Researcher: The target is a DUF2958 domain-containing protein from Prevotella, possibly just one domain of it, and the binder is a 77-residue minibinder.

Target: MSKELAESLEKYPLYSQDGKKADAVVVAKYFFPLTALTWYVTEGRREDDDYLFFGLVVGTDTSAEMGYFSLSQLSELNVCGLKVERDMYFKPKKLGEICNKSVREYVNHYFKED

Starting design: GDPELVRRALELILRLLAVGGPEERRLASRLKQDAHHYFMESAYPDDPEEAARQRRENFERLLASIDAAEAALRARQ

A model of the two together, with the target as the first chain:
């Protein structure tokens, strides 16, 4: 857990972006290499020696769900020596600004109004 | 083409992790990032010209990361 991300999450505790919908800020992105599995973190809270995150979880090219996940859960994933990585090129941005197809479909389905 | 390039990147990642030194772990992490962004990232902009530019940038990063990985593994032999 980087000091930079921990400080960012102090600004975005759990529930702090309720109701922001597509305007919710994504502060970090994790991915499992060479798969569609991606975790977009919007909020978090330190819990003992761990972190509990909330955000949008992409499972496939066509599925995404909001949910909770912990830093320890991400750290436990190991398939043939490959592990979850934090995306080093990702800069914080609003959920509605994310181009990922599953994310755009989620935002369009649940946050587009009328 | 692209199938051969993804195989080369994966082979280099696994070889770097098998060596396991600090430099090899850093290079493997970078190569995983760059390979993922080129092959798996579906977040390219809808504008075709911007998407093409971003794809070229990601490709160039991937090639540089492959070159660095190959150089490091060659130096260990």

How does the binder sit?

Modeller: Every structure and outcome here is computed, and none is measured. The binder presents its second helix and the following loop. On the helix, Ser29 and Lys32 meet the target's Glu85, while Gln33, Asp34, His36 and His37 lie against the target's Phe31, Leu34 and the loop from Arg86 to Tyr89. Further along, the binder's Met40, Glu41, Ala43 and Asp46 reach the target's Thr35, Lys29, Cys99 and Arg104, respectively.

Researcher: Any binding penalty from H36K?

Modeller: Yes, a predicted penalty. The binder's His36 rests on the target's Phe31 and hydrogen-bonds to the Leu34 backbone. With lysine there, no reliable pose emerges. A flexible, charged chain may be a poor substitute for a flat ring.

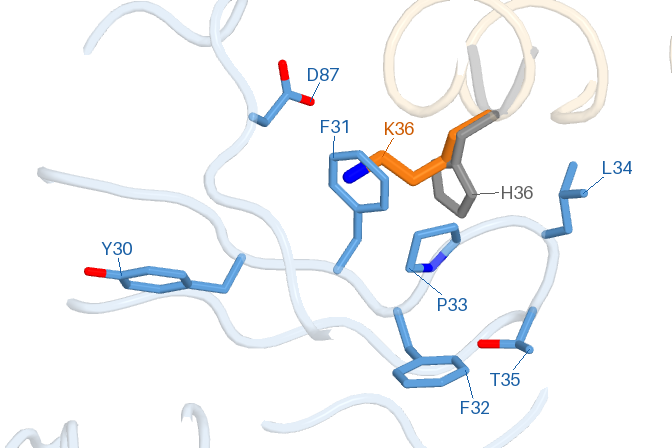
H36K overlaid on the parent's pose near target Phe31 and Leu34, with the old side chain gray, the new one orange and target residues blue. Each close-up shows one of several predicted models, with close polar atoms joined by dashes; some don't hold up in repeat predictions, and the text doesn't count them.

Researcher: Is binding enhanced by Q33D?

Modeller: No, it is predicted to be diminished, and the binder's placement becomes uncertain. Its Gln33 lies against the target's Phe31, Asp87 and Met88 and hydrogen-bonds to the backbone of Arg86 and Met88. Aspartate lacks the amide's hydrogen donor and would bring negative charge near Asp87.

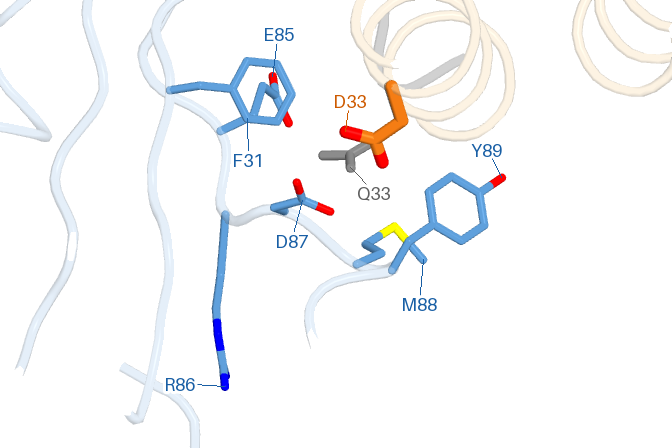
Q33D overlaid on the parent's pose, with target Phe31 and Glu85 through Tyr89.

Researcher: Would D34I+R61D hurt the binder's grip?

Modeller: Yes, it is expected to weaken binding, with no dependable pose. The binder's Asp34 hydrogen-bonds to the target's Tyr89, which Arg61, on the third helix, only grazes. Isoleucine cannot make that bond, but either mutation could be responsible.

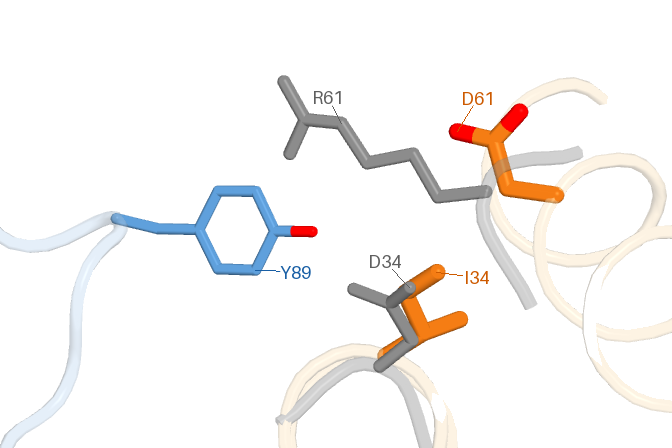
D34I+R61D beside target Tyr89.

Researcher: Does H36V+A43M compromise binding relative to the parent?

Modeller: Yes, the prediction is poorer, and again the binder has no clear placement. Valine removes the ring and hydrogen bond of its His36, while methionine adds bulk where Ala43 meets the target's Cys99. Their effects can't be separated.

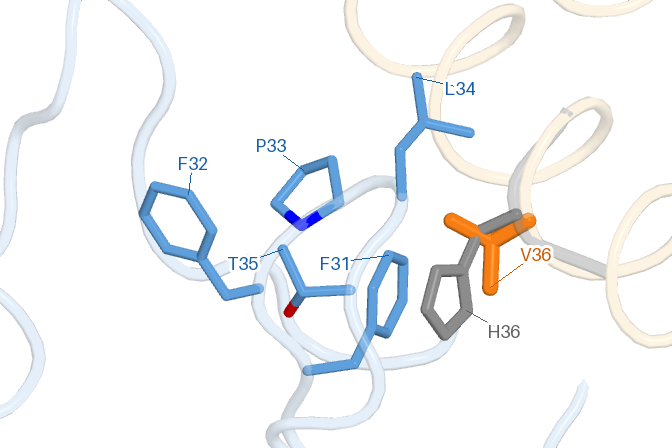
H36V overlaid on the parent's pose, with target Phe31 through Thr35.

Researcher: Does Q33S improve binding?

Modeller: No, modelled binding is worse, and the pose is unresolved. Serine is probably too short to reach the target's Arg86 and Met88 backbone or to cover Phe31 as glutamine does. The starting design remains the parent.

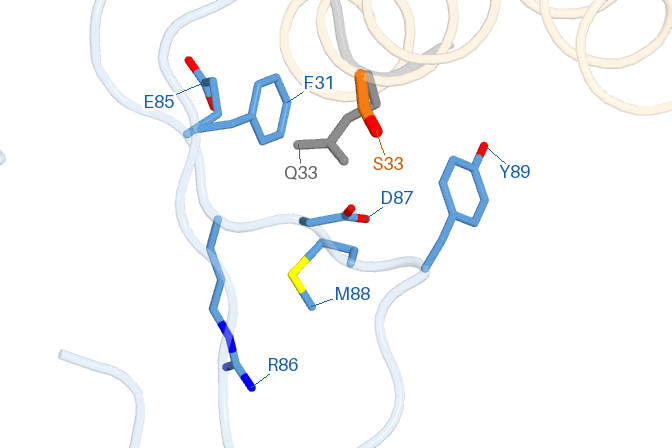
Q33S near target Phe31 and Glu85 through Tyr89.

Researcher: Any penalty from S42D+A43E?

Modeller: None; it's a large predicted bonus, and this candidate becomes the parent. The binder's Ser42 only brushed the target, whereas Asp42 lies against the target's Lys101 with a backbone-to-backbone hydrogen bond. Glu43 trades alanine's contact with Cys99 for a salt bridge to the target's Lys29 and hydrogen bonds to Tyr40 and Asn100. Acids plausibly suit this lysine-flanked patch, though the two mutations share the credit. Meanwhile, the binder's His36 switches its hydrogen bond from Leu34 to Lys29, and Asp34 lets go of Tyr89.

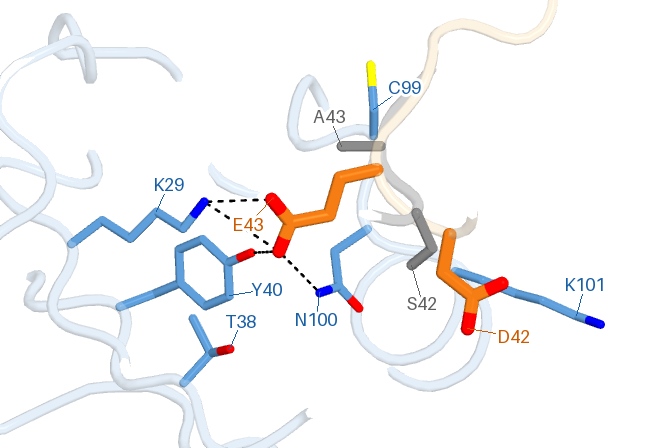
S42D+A43E with target Lys29, Tyr40, Asn100 and Lys101.

Researcher: Is binding enhanced by R30Q?

Modeller: No, it is essentially unaltered in the prediction. The binder's Arg30 has no consistent partner on the target. Glutamine finds a hydrogen bond to the target's Tyr89, but that brings no clear gain, so arginine stays.

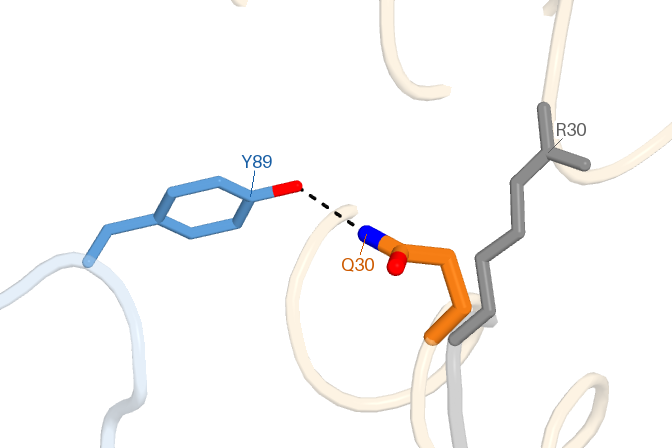
R30Q beside target Tyr89.

Researcher: Would V6E hurt the grip?

Modeller: No, it is predicted to improve it, and Glu6 is carried forward. Val6, on the binder's first helix, makes no lasting contact, whereas the longer glutamate reaches the target's Leu34. Leucine offers a charge nothing to pair with, so that contact may not be the whole explanation.

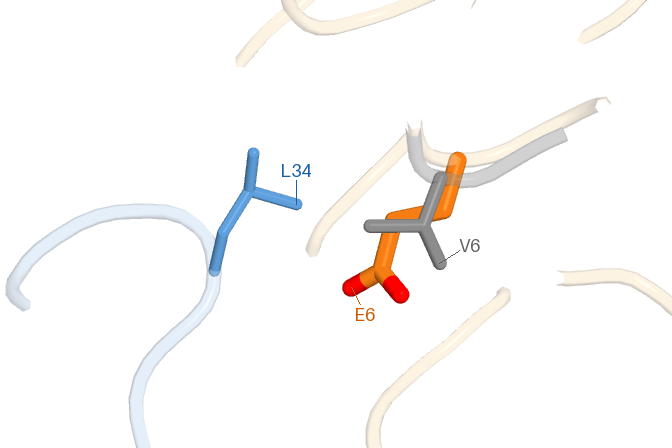
V6E beside target Leu34.

Researcher: Does A35F+D46S compromise binding?

Modeller: Yes, severely, according to the prediction. The binder's Phe35 presses on the target's Leu34, which alanine only skimmed, and Ser46 gives up aspartate's salt bridge to the target's Arg104. New salt bridges form elsewhere, but the binder's Asp42 loses Lys101 and its Leu14 loses Leu82. The bulky ring may shift the binder, though this pair doesn't isolate that. Neither mutation is kept.

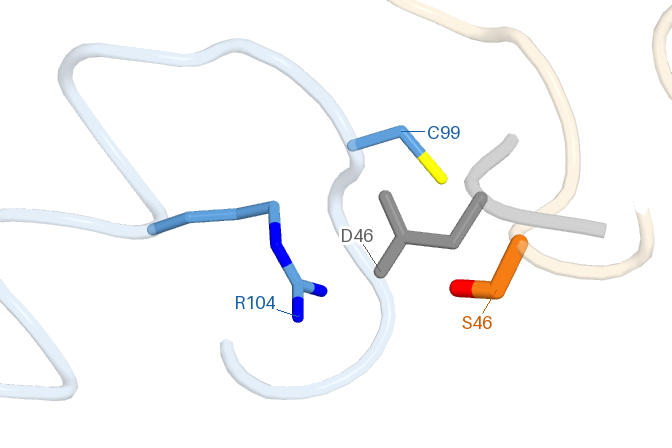
D46S near target Cys99 and Arg104, with the old binder overlaid on the new pose.

Researcher: Does E6F+L14N improve binding?

Modeller: No, computed binding is worse. The binder's Phe6 touches the target's Leu34 as glutamate did, but Asn14 loses leucine's hydrophobic contact with the target's Leu82. Hydrogen bonds from the binder's His36 to Lys29 and Glu43 to Tyr40 also go. Losing the leucine is a plausible cause, but it isn't tested alone.

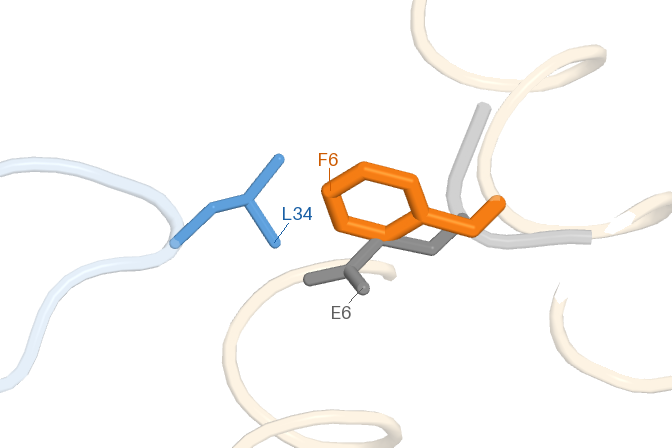
E6F beside target Leu34.

Researcher: Any penalty from Q33N?

Modeller: None; it's a predicted bonus, giving a new parent. Asparagine keeps the contacts with the target's Phe31 and Met88, including the backbone hydrogen bond to Met88, and adds Tyr89, although the bond to Arg86 is absent here. The binder's Leu10 now meets Leu82, Ser29 bonds to Glu85, and Asp34 returns to Tyr89. Aspartate and serine fared worse on the starting design, so I infer that this spot prefers a neutral amide, with the shorter one letting the helix settle better.

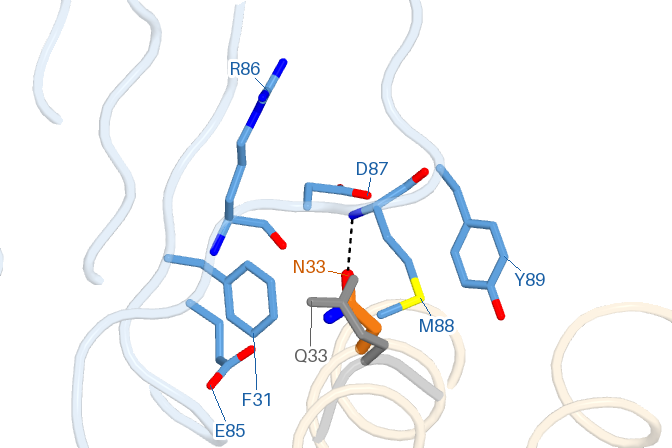
Q33N with target Phe31, Arg86, Met88 and Tyr89.

Researcher: Is binding enhanced by E43S?

Modeller: No, it is diminished in the model. Serine keeps the hydrogen bond to the target's Asn100 but loses the salt bridge to Lys29 and the bond to Tyr40. This single mutation suggests that glutamate's reach and charge matter in their own right, and Glu43 stays.

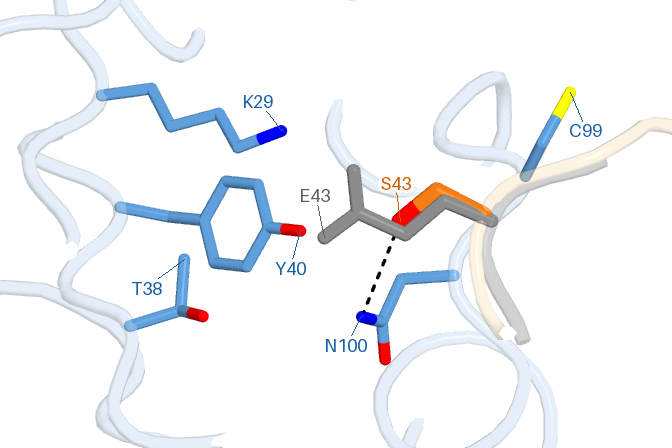
E43S with target Lys29, Tyr40 and Asn100.

Researcher: Would K32M hurt the grip?

Modeller: No, it is expected to improve it, and Met32 joins the parent. Methionine rests on the target's Pro33 and Glu85 as lysine did, but without the salt bridge to Glu85. The binder's Glu6 also slips off Leu34. Those losses don't explain a gain; perhaps lysine's charge costs more to shield from water than the bridge repays.

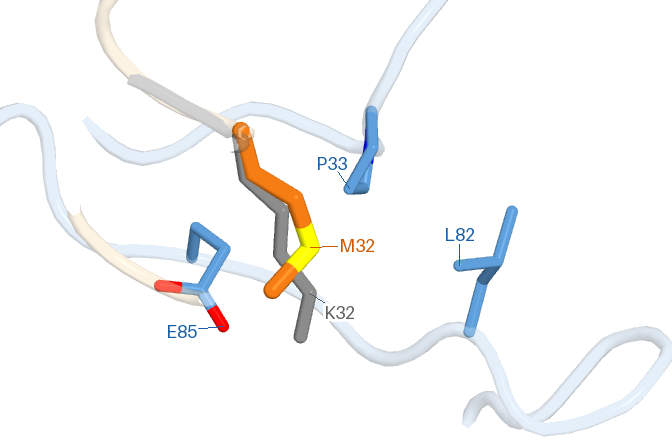
K32M with target Pro33, Leu82 and Glu85.

Researcher: Does M32S compromise binding?

Modeller: No, it roughly matches the parent in the prediction. Serine still touches the target's Pro33 and Glu85, and the binder's Glu6 regains Leu34. That suggests the earlier gain owes more to removing lysine than to methionine's bulk. Met32 is retained.

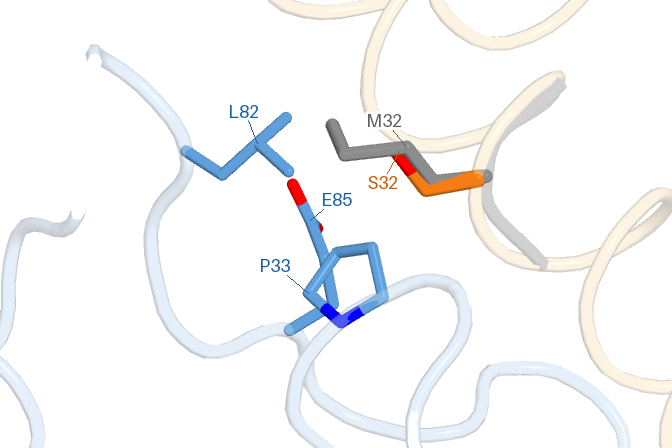
M32S with target Pro33, Leu82 and Glu85.

Researcher: Does H36D improve binding?

Modeller: No, predicted binding is far worse. The binder's His36 lies against the target's Lys29 and Phe31 and hydrogen-bonds to Lys29. Aspartate still touches Phe31 but, despite its charge, leaves Lys29 and bonds to the Leu34 backbone. The binder's Asp42 shifts its backbone bond from Lys101 to Asn100, and Asn33 loses a bond to Arg86 that it makes in this parent. Histidine's polar ring seems to keep the neighboring contacts aligned.

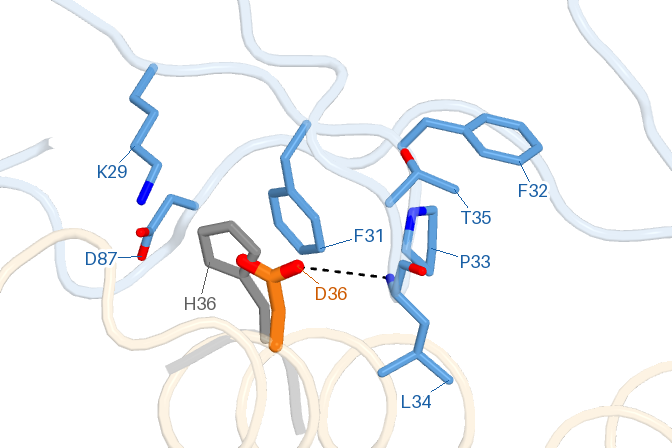
H36D with target Lys29, Phe31 and Leu34.

Researcher: Any penalty from R61W?

Modeller: None is predicted, and no bonus either. The binder's Arg61 now rests on the target's Tyr89, while tryptophan scarcely reaches it. That contact appears dispensable, and the parent is unchanged.

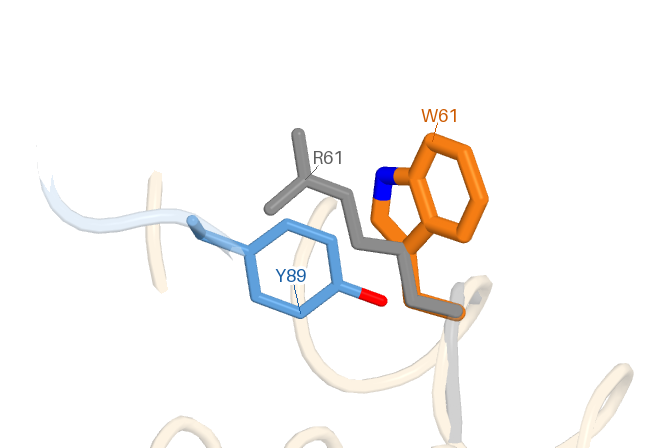
R61W beside target Tyr89.

Researcher: Is binding enhanced by D46G?

Modeller: No, modelled binding is essentially unaltered, so Asp46 stays. Glycine drops the salt bridge to the target's Arg104 and makes no stable contact in its place. Water may already compete well for those charges. This also points toward Phe35 as the trouble in A35F+D46S, though that candidate had a different parent.

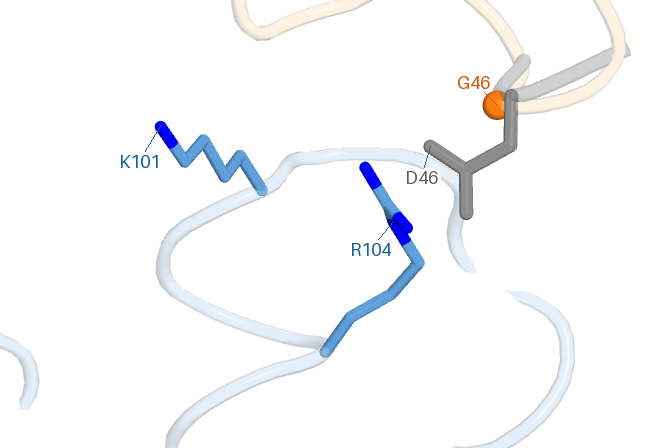
D46G near target Lys101 and Arg104.

Researcher: Would D46P+R61P hurt the grip?

Modeller: No, predicted binding holds steady. The binder's Pro46 leans on the target's Arg104 without a salt bridge, and Pro61 hardly meets Tyr89. Both positions again look tolerant, although proline generally strains a helix such as the one holding residue 61. The pair is not carried forward.

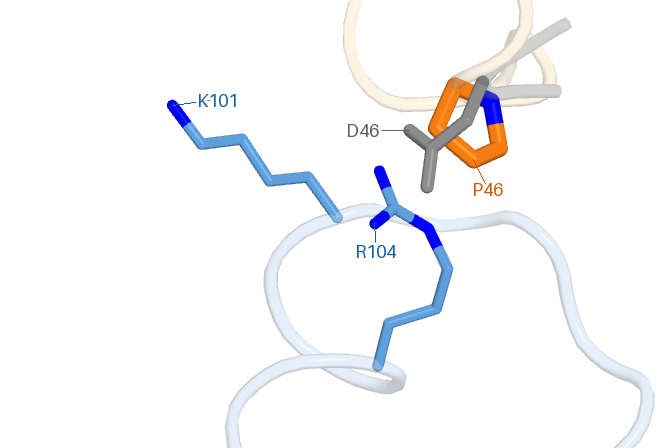
D46P near target Lys101 and Arg104.

Researcher: Which design comes out best overall?

Modeller: The one carrying V6E+K32M+Q33N+S42D+A43E. It is predicted to bind far better than the start, with a confidently modelled interface.

Final design: GDPELERRALELILRLLAVGGPEERRLASRLMNDAHHYFMEDEYPDDPEEAARQRRENFERLLASIDAAEAALRARQ

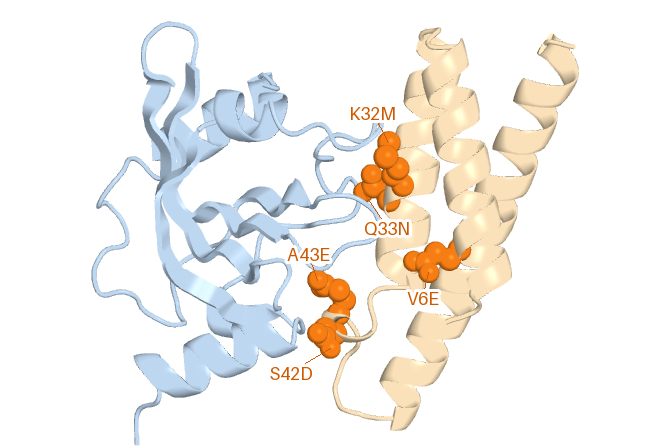
The final complex, with the target pale blue, the binder pale orange and side chains that differ from the start as orange spheres.

Researcher: What does this target want from a binder?

Modeller: The predictions favor a helix anchored by two polar side chains. One is a short neutral amide at binder position 33, against the target's Phe31, Met88 and Tyr89 and bonded to that loop's backbone. The other is histidine at 36, against Phe31 and Lys29. The binder's Ser29, Asp34 and His37 add hydrogen bonds to Glu85, Tyr89 and Asp87, though none was varied alone.

In the following loop, they favor glutamate at 43, reaching the target's Lys29, Tyr40 and Asn100, together with Asp42 against Lys101. Position 32 does better uncharged, whether methionine or serine. On the first helix, leucines at 10 and 14 cover the target's Leu82, and glutamate is favored over valine at 6, although its contact with Leu34 is absent from the final model.

The predictions argue against replacing His36, putting aspartate or serine at 33, shortening Glu43 to serine and, less certainly, adding bulk at 35 or a polar residue at 14. Positions 30, 46 and 61 tolerate the substitutions tried on this scaffold, so a salt bridge or hydrogen bond is not always worth pursuing for its own sake.